User: My target is the archaeal vitamin B12 import ATP-binding protein BtuD: MTLPKVLILDEPTIGLDTQTRRRLWDYIKKVNESGTTIFLTTHYMDEADLVSNWIDILDHGKIIASGVPAELKNALGRDMVYIETSNDAAATEALKSLESVREVKAASQGLVVTINVDGTHLLPQIMNMLKDKGIEISSINLKKPTLDDVFVHYTGRDIRNAGAEKLHRIMPKVVR

The starting design is a 67-residue minibinder: DVVEIAAEYLREGPPIFVIVAPNASETARELAREIAREFGFPEEEVRLIEVPRDNVEEVLREYLRAQ

Backbone model:
Amino acid sequence: MTLPKVLILDEPTIGLDTQTRRRLWDYIKKVNESGTTIFLTTHYMDEADLVSNWIDILDHGKIIASGVPAELKNALGRDMVYIETSNDAAATEALKSLESVREVKAASQGLVVTINVDGTHLLPQIMNMLKDKGIEISSINLKKPTLDDVFVHYTGRDIRNAGAEKLHRIMPKVVR
Amino acid sequence: DVVEIAAEYLREGPPIFVIVAPNASETARELAREIAREFGFPEEEVRLIEVPRDNVEEVLREYLRAQ
Repeated sequence: MTLPKVLILDEPTIGLDTQTRRRLWDYIKKVNESGTTIFLTTHYMDEADLVSNWIDILDHGKIIASGVPAELKNALGRDMVYIETSNDAAATEALKSLESVREVKAASQGLVVTINVDGTHLLPQIMNMLKDKGIEISSINLKKPTLDDVFVHYTGRDIRNAGAEKLHRIMPKVVR
Repeated sequence: DVVEIAAEYLREGPPIFVIVAPNASETARELAREIAREFGFPEEEVRLIEVPRDNVEEVLREYLRAQ
């Protein structure tokens, strides 16, 4: 059979340069448009976002999120604001008081603020509010959510973080 | 069922399903096969392409040429 009904592509672009990856994505889409159902595995979130109609995100062998990529990203809210401050704890409390803020989470550097409005209009309000409370901002960036952000949302807040903290507290470390 | 929801949502043609796994491609591969089976595709109508065993670009180009 020349064209299969189902094609499974296991890490089809691993180790390839950007130009070659883009060419393969075009071929993949053309084969799909020819009537082939495609299952593609990848560890690249950008590849998953660009080629998929449906995505399953796995962590430790379990599905942690499933859906249309745009809908998964939209579920985080419209925009995200990354803020580094002189006092993240005080900033967290102040930011949570804003009606347009859905969630404030700690990240590896500073805070990630999920907002439910266009962040272009909200940034000046955030900056003025924090300044009025004596909190300095060393960095502030507005970003649209990515699939990487979706992954952090589900794994950074989920059973994995709570389980790791709980296990560490209950079971003393084994000294080697 | 994630598979039924995806199929109904994408009724306008065959879908591209992507399984993304930061750490374990073997588990993702097995899940892809299980999902394909739940769609009811016989195994003789399913083709697996694996890097580095297969030249993915050459295989895809051959499929498109045969159209």

How does it sit?

Expert: All structures and binding effects here are computed estimates, untested by experiment. The binder's first strand, I16 to A21, pairs with the target strands around L40 and D56. Its second strand pairs with target V6 to D10. Its first helix rests on target W54, the second on target F39 and L58, and the third on target Y27.

User: Suppose V to I at position 20, A to F at position 21 and Y to T at position 63 are introduced. What happens to binding?

Expert: It is predicted to weaken greatly. Originally, binder V20 and A21 hydrogen-bond to target strands, while Y63 touches target L3 and P4. The mutant has no reliable pose, so crowding along the strand is only a guess.

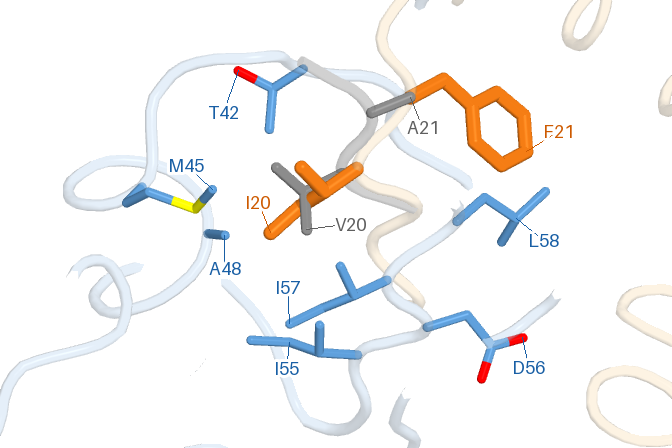
V to I at position 20 and A to F at position 21 near target T42 and M45, with old side chains gray, new ones orange and target residues blue. Each close-up shows one of several predicted models, with close polar atoms joined by dashes; the discussion ignores those that don't recur across predictions.

User: With A to G at position 21 and R to A at position 29, is it a poorer binder?

Expert: No, it is predicted to be about as good, and the working design stays unchanged. Binder G21 keeps the backbone bond to target T42. Position 29 loses its salt bridge to target D10, which may be dispensable.

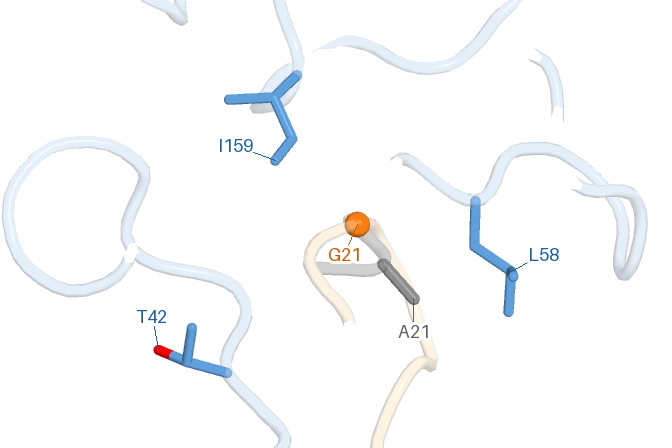
A to G at position 21, near target T42 and L58.

User: Which direction does binding move with L to F at position 48 and V to N at position 56?

Expert: Sharply downward, in the prediction. The original side chains touch target I8 and P12, respectively. Extra bulk or polarity may suit these nonpolar spots poorly, though the mutant's placement is uncertain.

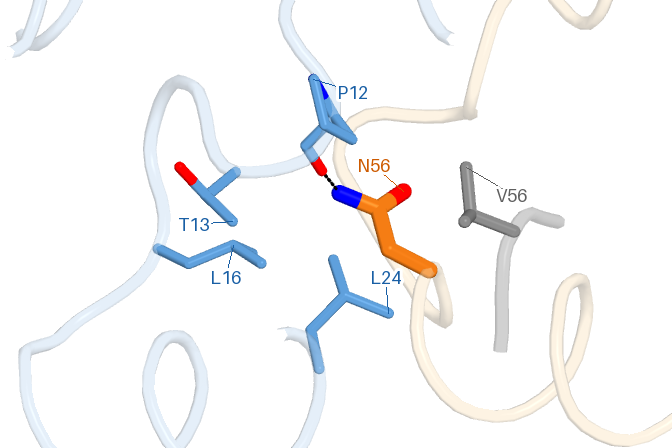
V to N at position 56, near target P12 and L24.

User: Are A to I at position 6, S to L at position 25 and R to W at position 61 bad news?

Expert: Yes, very bad news for predicted binding. Binder A6 has no stable contact, S25 grazes target D10 and E11, and R61 grazes target Y27. All three grow larger, but there is no dependable pose to explain the loss.

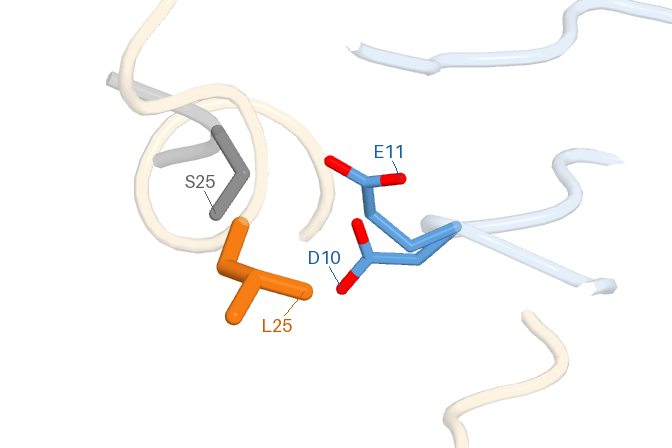
S to L at position 25, near target D10 and E11.

User: Up, down or flat: how do A to V at position 21 and Y to F at position 63 affect binding?

Expert: Down, as modelled. Valine adds branching beside target T42, and phenylalanine removes a hydroxyl near target L3 and P4. The mutant cannot be placed confidently, and either mutation could be responsible.

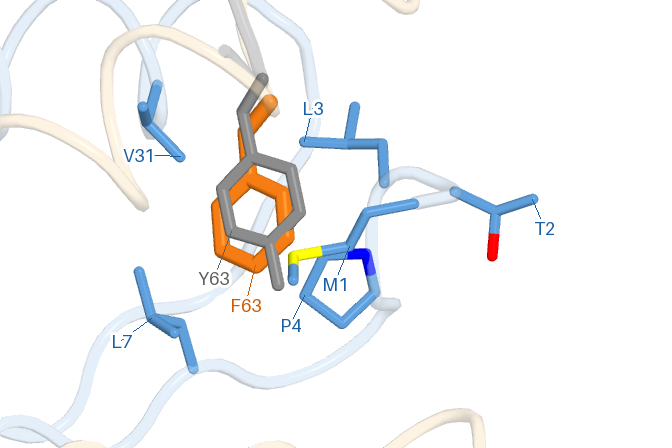
Y to F at position 63, near target L3 and P4.

User: Suppose we introduce P to A at position 22, E to K at position 50 and L to A at position 60. What happens?

Expert: Binding is expected to weaken greatly. Binder P22 and L60 normally rest against target F151 and Y27. Trimming them may outweigh any benefit of lysine near acidic target D10, though the new pose is unresolved.

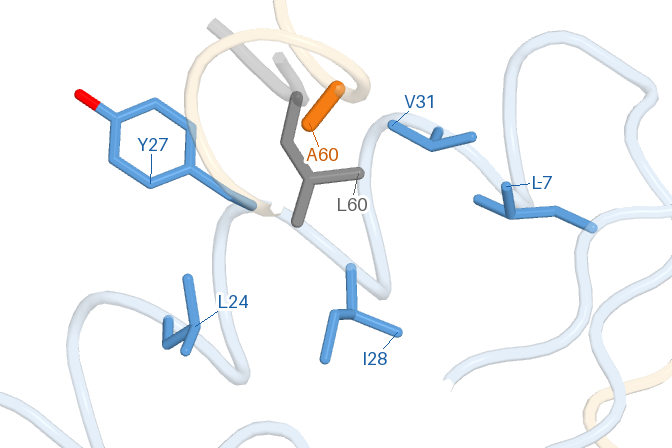
L to A at position 60, near target Y27 and I28.

User: Would A to V at position 6, E to L at position 45 and E to L at position 50 make a poorer binder?

Expert: Yes, a poorer one by prediction. Binder V6 gains target F39, and L50 replaces a like-charge approach to target D10 with packing. Binder L45 keeps its backbone bonds but stops leaning on target K5, which may prefer an acidic neighbor.

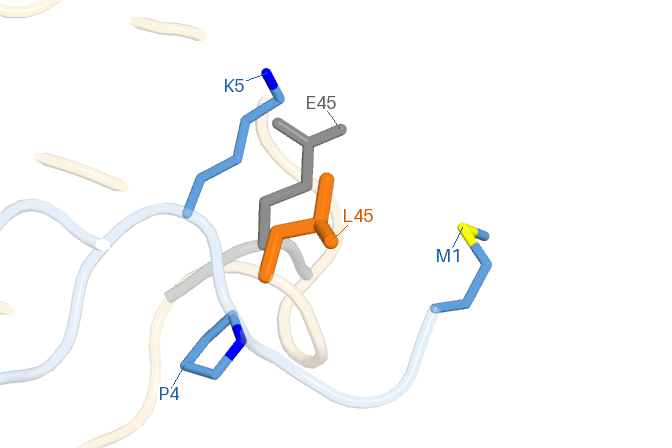
E to L at position 45, near target K5.

User: Which way does binding go with I to L at position 16 and E to L at position 50?

Expert: Predicted binding moves far downward. Binder I16 nestles among target N32, I38, V51 and S52. Its branching may matter, but the mutant lacks a trustworthy pose and neither mutation is isolated.

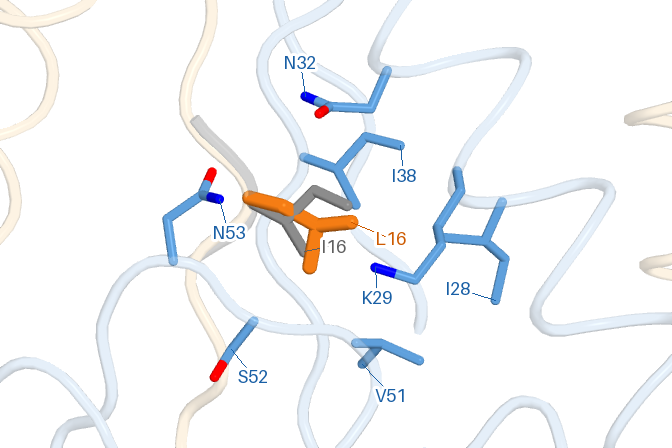
I to L at position 16, near target I38 and V51.

User: Is it bad news to have A to V at position 6, F to H at position 17 and E to K at position 45?

Expert: Yes, expected binding falls. Binder F17 lies against target T37, F39 and W54, a largely aromatic patch that may disfavor polar histidine. The new lysine could also repel target K5. With no firm pose, both remain inferences.

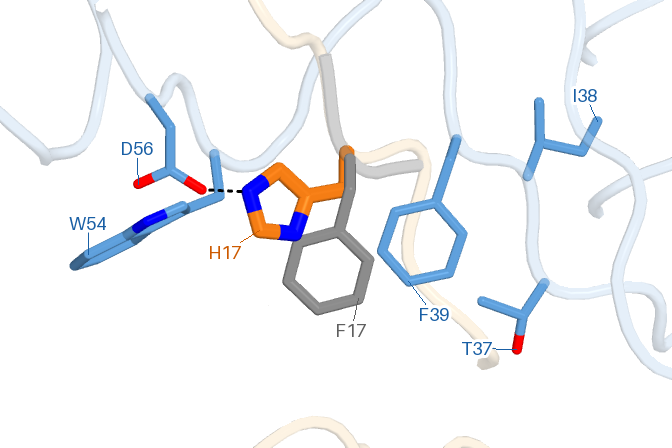
F to H at position 17, near target F39 and W54.

User: Up, down or flat for P to E at position 22 and T to V at position 27?

Expert: Down, by prediction. Binder position 22 loses target F151, while position 27 trades target G61 for L58. Glutamate is plausibly a poorer partner than proline for an aromatic ring.

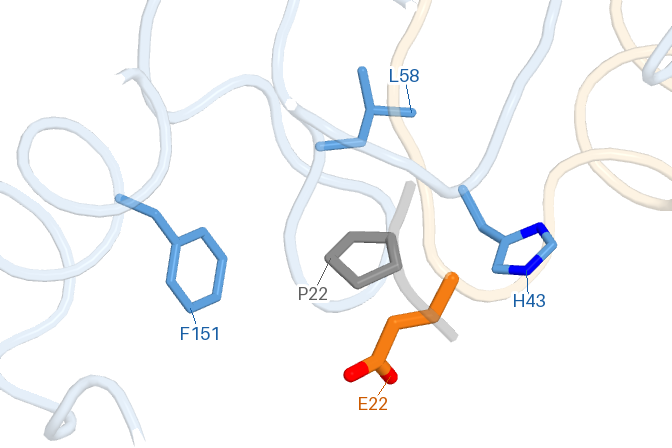
P to E at position 22, near target F151.

User: Suppose T to V at position 27, A to V at position 28 and R to I at position 61 go in. What follows?

Expert: Binding is predicted to weaken. Binder I61 settles against target Y27, but position 27 loses target G61, and position 28 shifts from target T41 to D10. A larger nonpolar group beside that acid may be unfavorable.

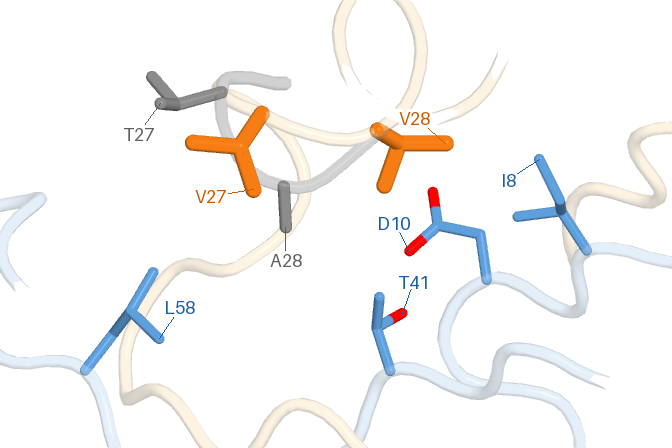
A to V at position 28 and T to V at position 27 near target D10 and T41, with the old binder laid onto the new pose.

User: With P to L at position 22, V to L at position 51 and R to M at position 61, is the binder poorer?

Expert: Yes, it is modelled as poorer. Binder P22 touches target F151, and binder V51 touches target P12 and I14. Leucines may fit these loops badly, but the pose is too uncertain to tell.

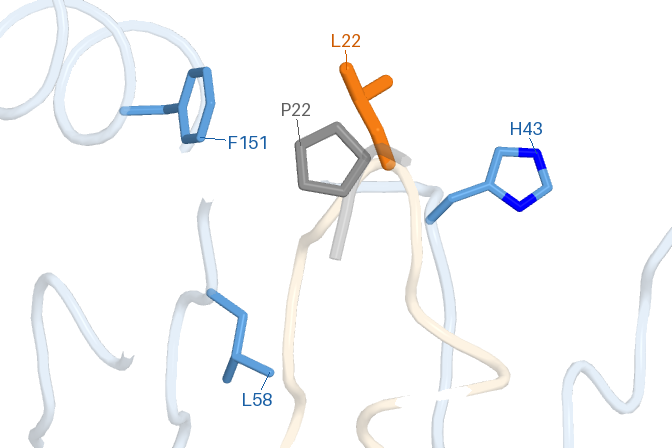
P to L at position 22 near target F151, with the mutant laid onto the earlier design's pose.

User: Where does binding move with P to G at position 15, F to W at position 41 and V to G at position 51?

Expert: Strongly upward in the prediction, and this becomes the working design. Binder G51 gives up target P12 and I14 but gains a backbone bond to target D10, perhaps because flexibility extends the strand pairing. Binder G15 loses target T37 while keeping its backbone bonds, and W41 still covers target K5 and V6. Elsewhere, binder Y9 gains a hydrogen bond to target W54. No single mutation can take the credit.

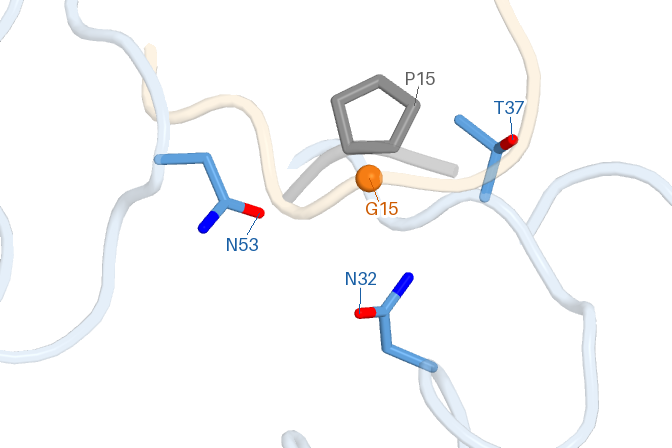
P to G at position 15, near target N32 and T37.

User: Are I to D at position 19 and E to M at position 26 bad news?

Expert: Yes, computed binding drops. Binder D19 keeps the backbone bonds but loses packing against target T41 and sits near target D56, probably causing repulsion. Binder position 26 has no lasting contact either way.

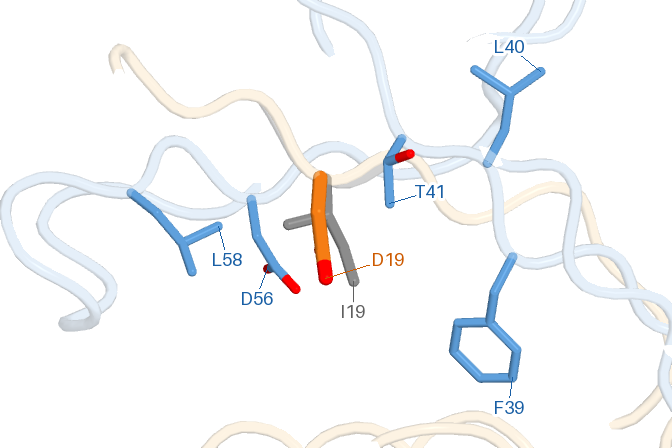
I to D at position 19, near target T41 and D56.

User: Up, down or flat with Y to F at position 9, G to P at position 15 and E to D at position 50?

Expert: Down, as predicted. Binder F9 still touches target W54 but lacks the hydroxyl to hydrogen-bond with it. Binder P15 regains target T37, and D50 remains near like-charged target D10. The lost bond or a stiffer loop could be the cost.

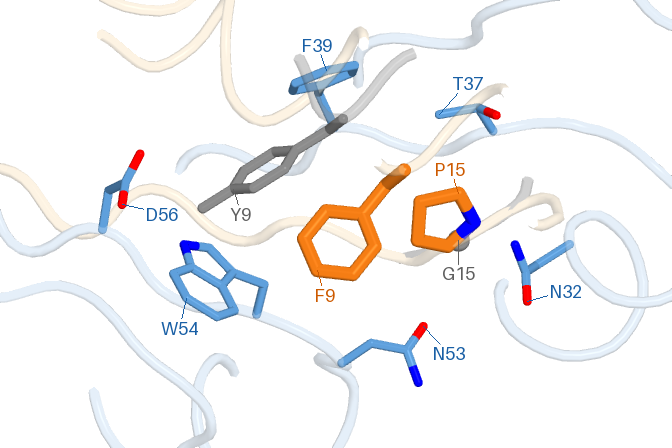
G to P at position 15 and Y to F at position 9, near target T37 and W54.

User: Suppose I to H at position 5 and R to V at position 47 are introduced. What happens?

Expert: Binding is expected to improve, and both join the working design. Binder H5 keeps contact with target I63 and adds a hydrogen bond to target D56. Binder V47 retains the strand pairing and target P4 while gaining target L7. Valine favors strands and plausibly suits this nonpolar patch.

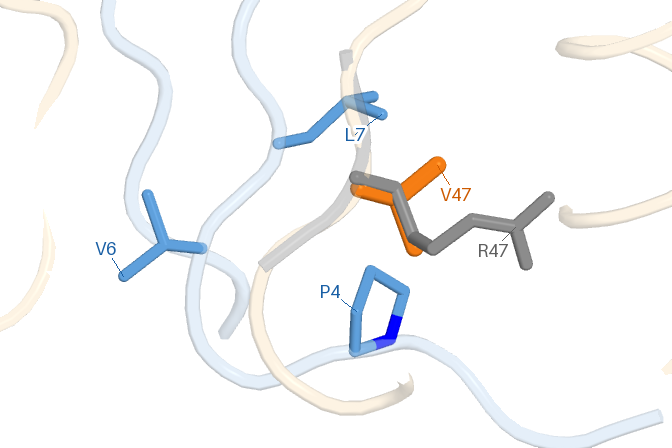
R to V at position 47, near target P4 and L7.

User: Would Y to R at position 9 and V to A at position 18 make it a poorer binder?

Expert: No, a better one by prediction, so both are kept. Binder R9 lies against target F39 and W54 without the hydrogen bonds tyrosine makes to target W54, D56 and S66. Binder A18 keeps its backbone bonds and target A48 but loses target L40 and S52, and binder H5 releases target D56. New packing elsewhere, including binder I16 on target I28, may reflect closer seating, but the contacts do not clearly explain the gain.

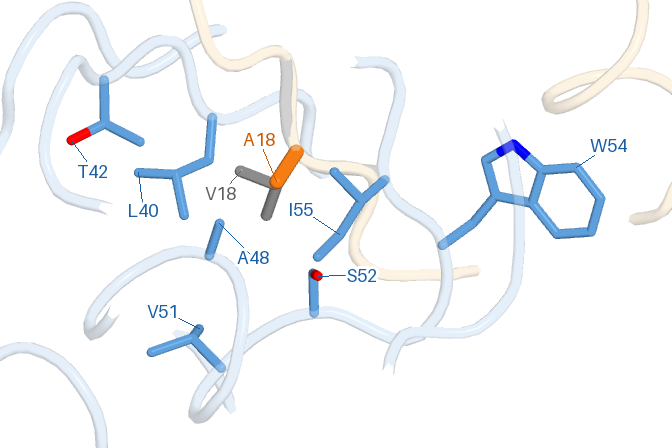
V to A at position 18, near target L40 and A48.

User: Which design comes out best, and what does this target want?

Expert: The best carries H5, R9, G15, A18, W41, V47 and G51, and is predicted to bind far better than the start: DVVEHAAERLREGPGIFAIVAPNASETARELAREIAREFGWPEEEVVLIEGPRDNVEEVLREYLRAQ

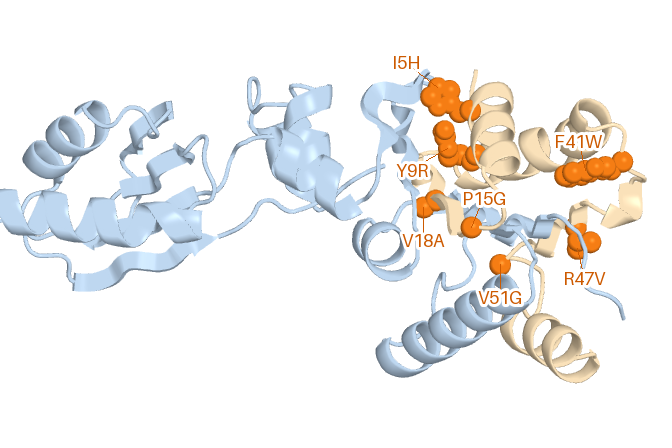
The final complex, with the target pale blue, the binder pale orange and side chains that differ from the start as orange spheres.

The predictions favor backbone pairing along binder positions 15 to 21 and 45 to 51, supported by nonpolar side chains. Binder I16 fits beside target I38, aromatic F17 against target F39 and W54, I19 against target L58, and V47 and I49 against target L7. Binder L60 and L64 cover target Y27.

In the combinations tried, they also favor small residues at binder positions 15, 18 and 51, with tryptophan at 41, histidine at 5 and arginine at 9. They disfavor an acid at 19, extra bulk at 21 or 28, and replacing binder I16, F17 or P22. Because the mutations come in groups, each single-position preference remains an inference.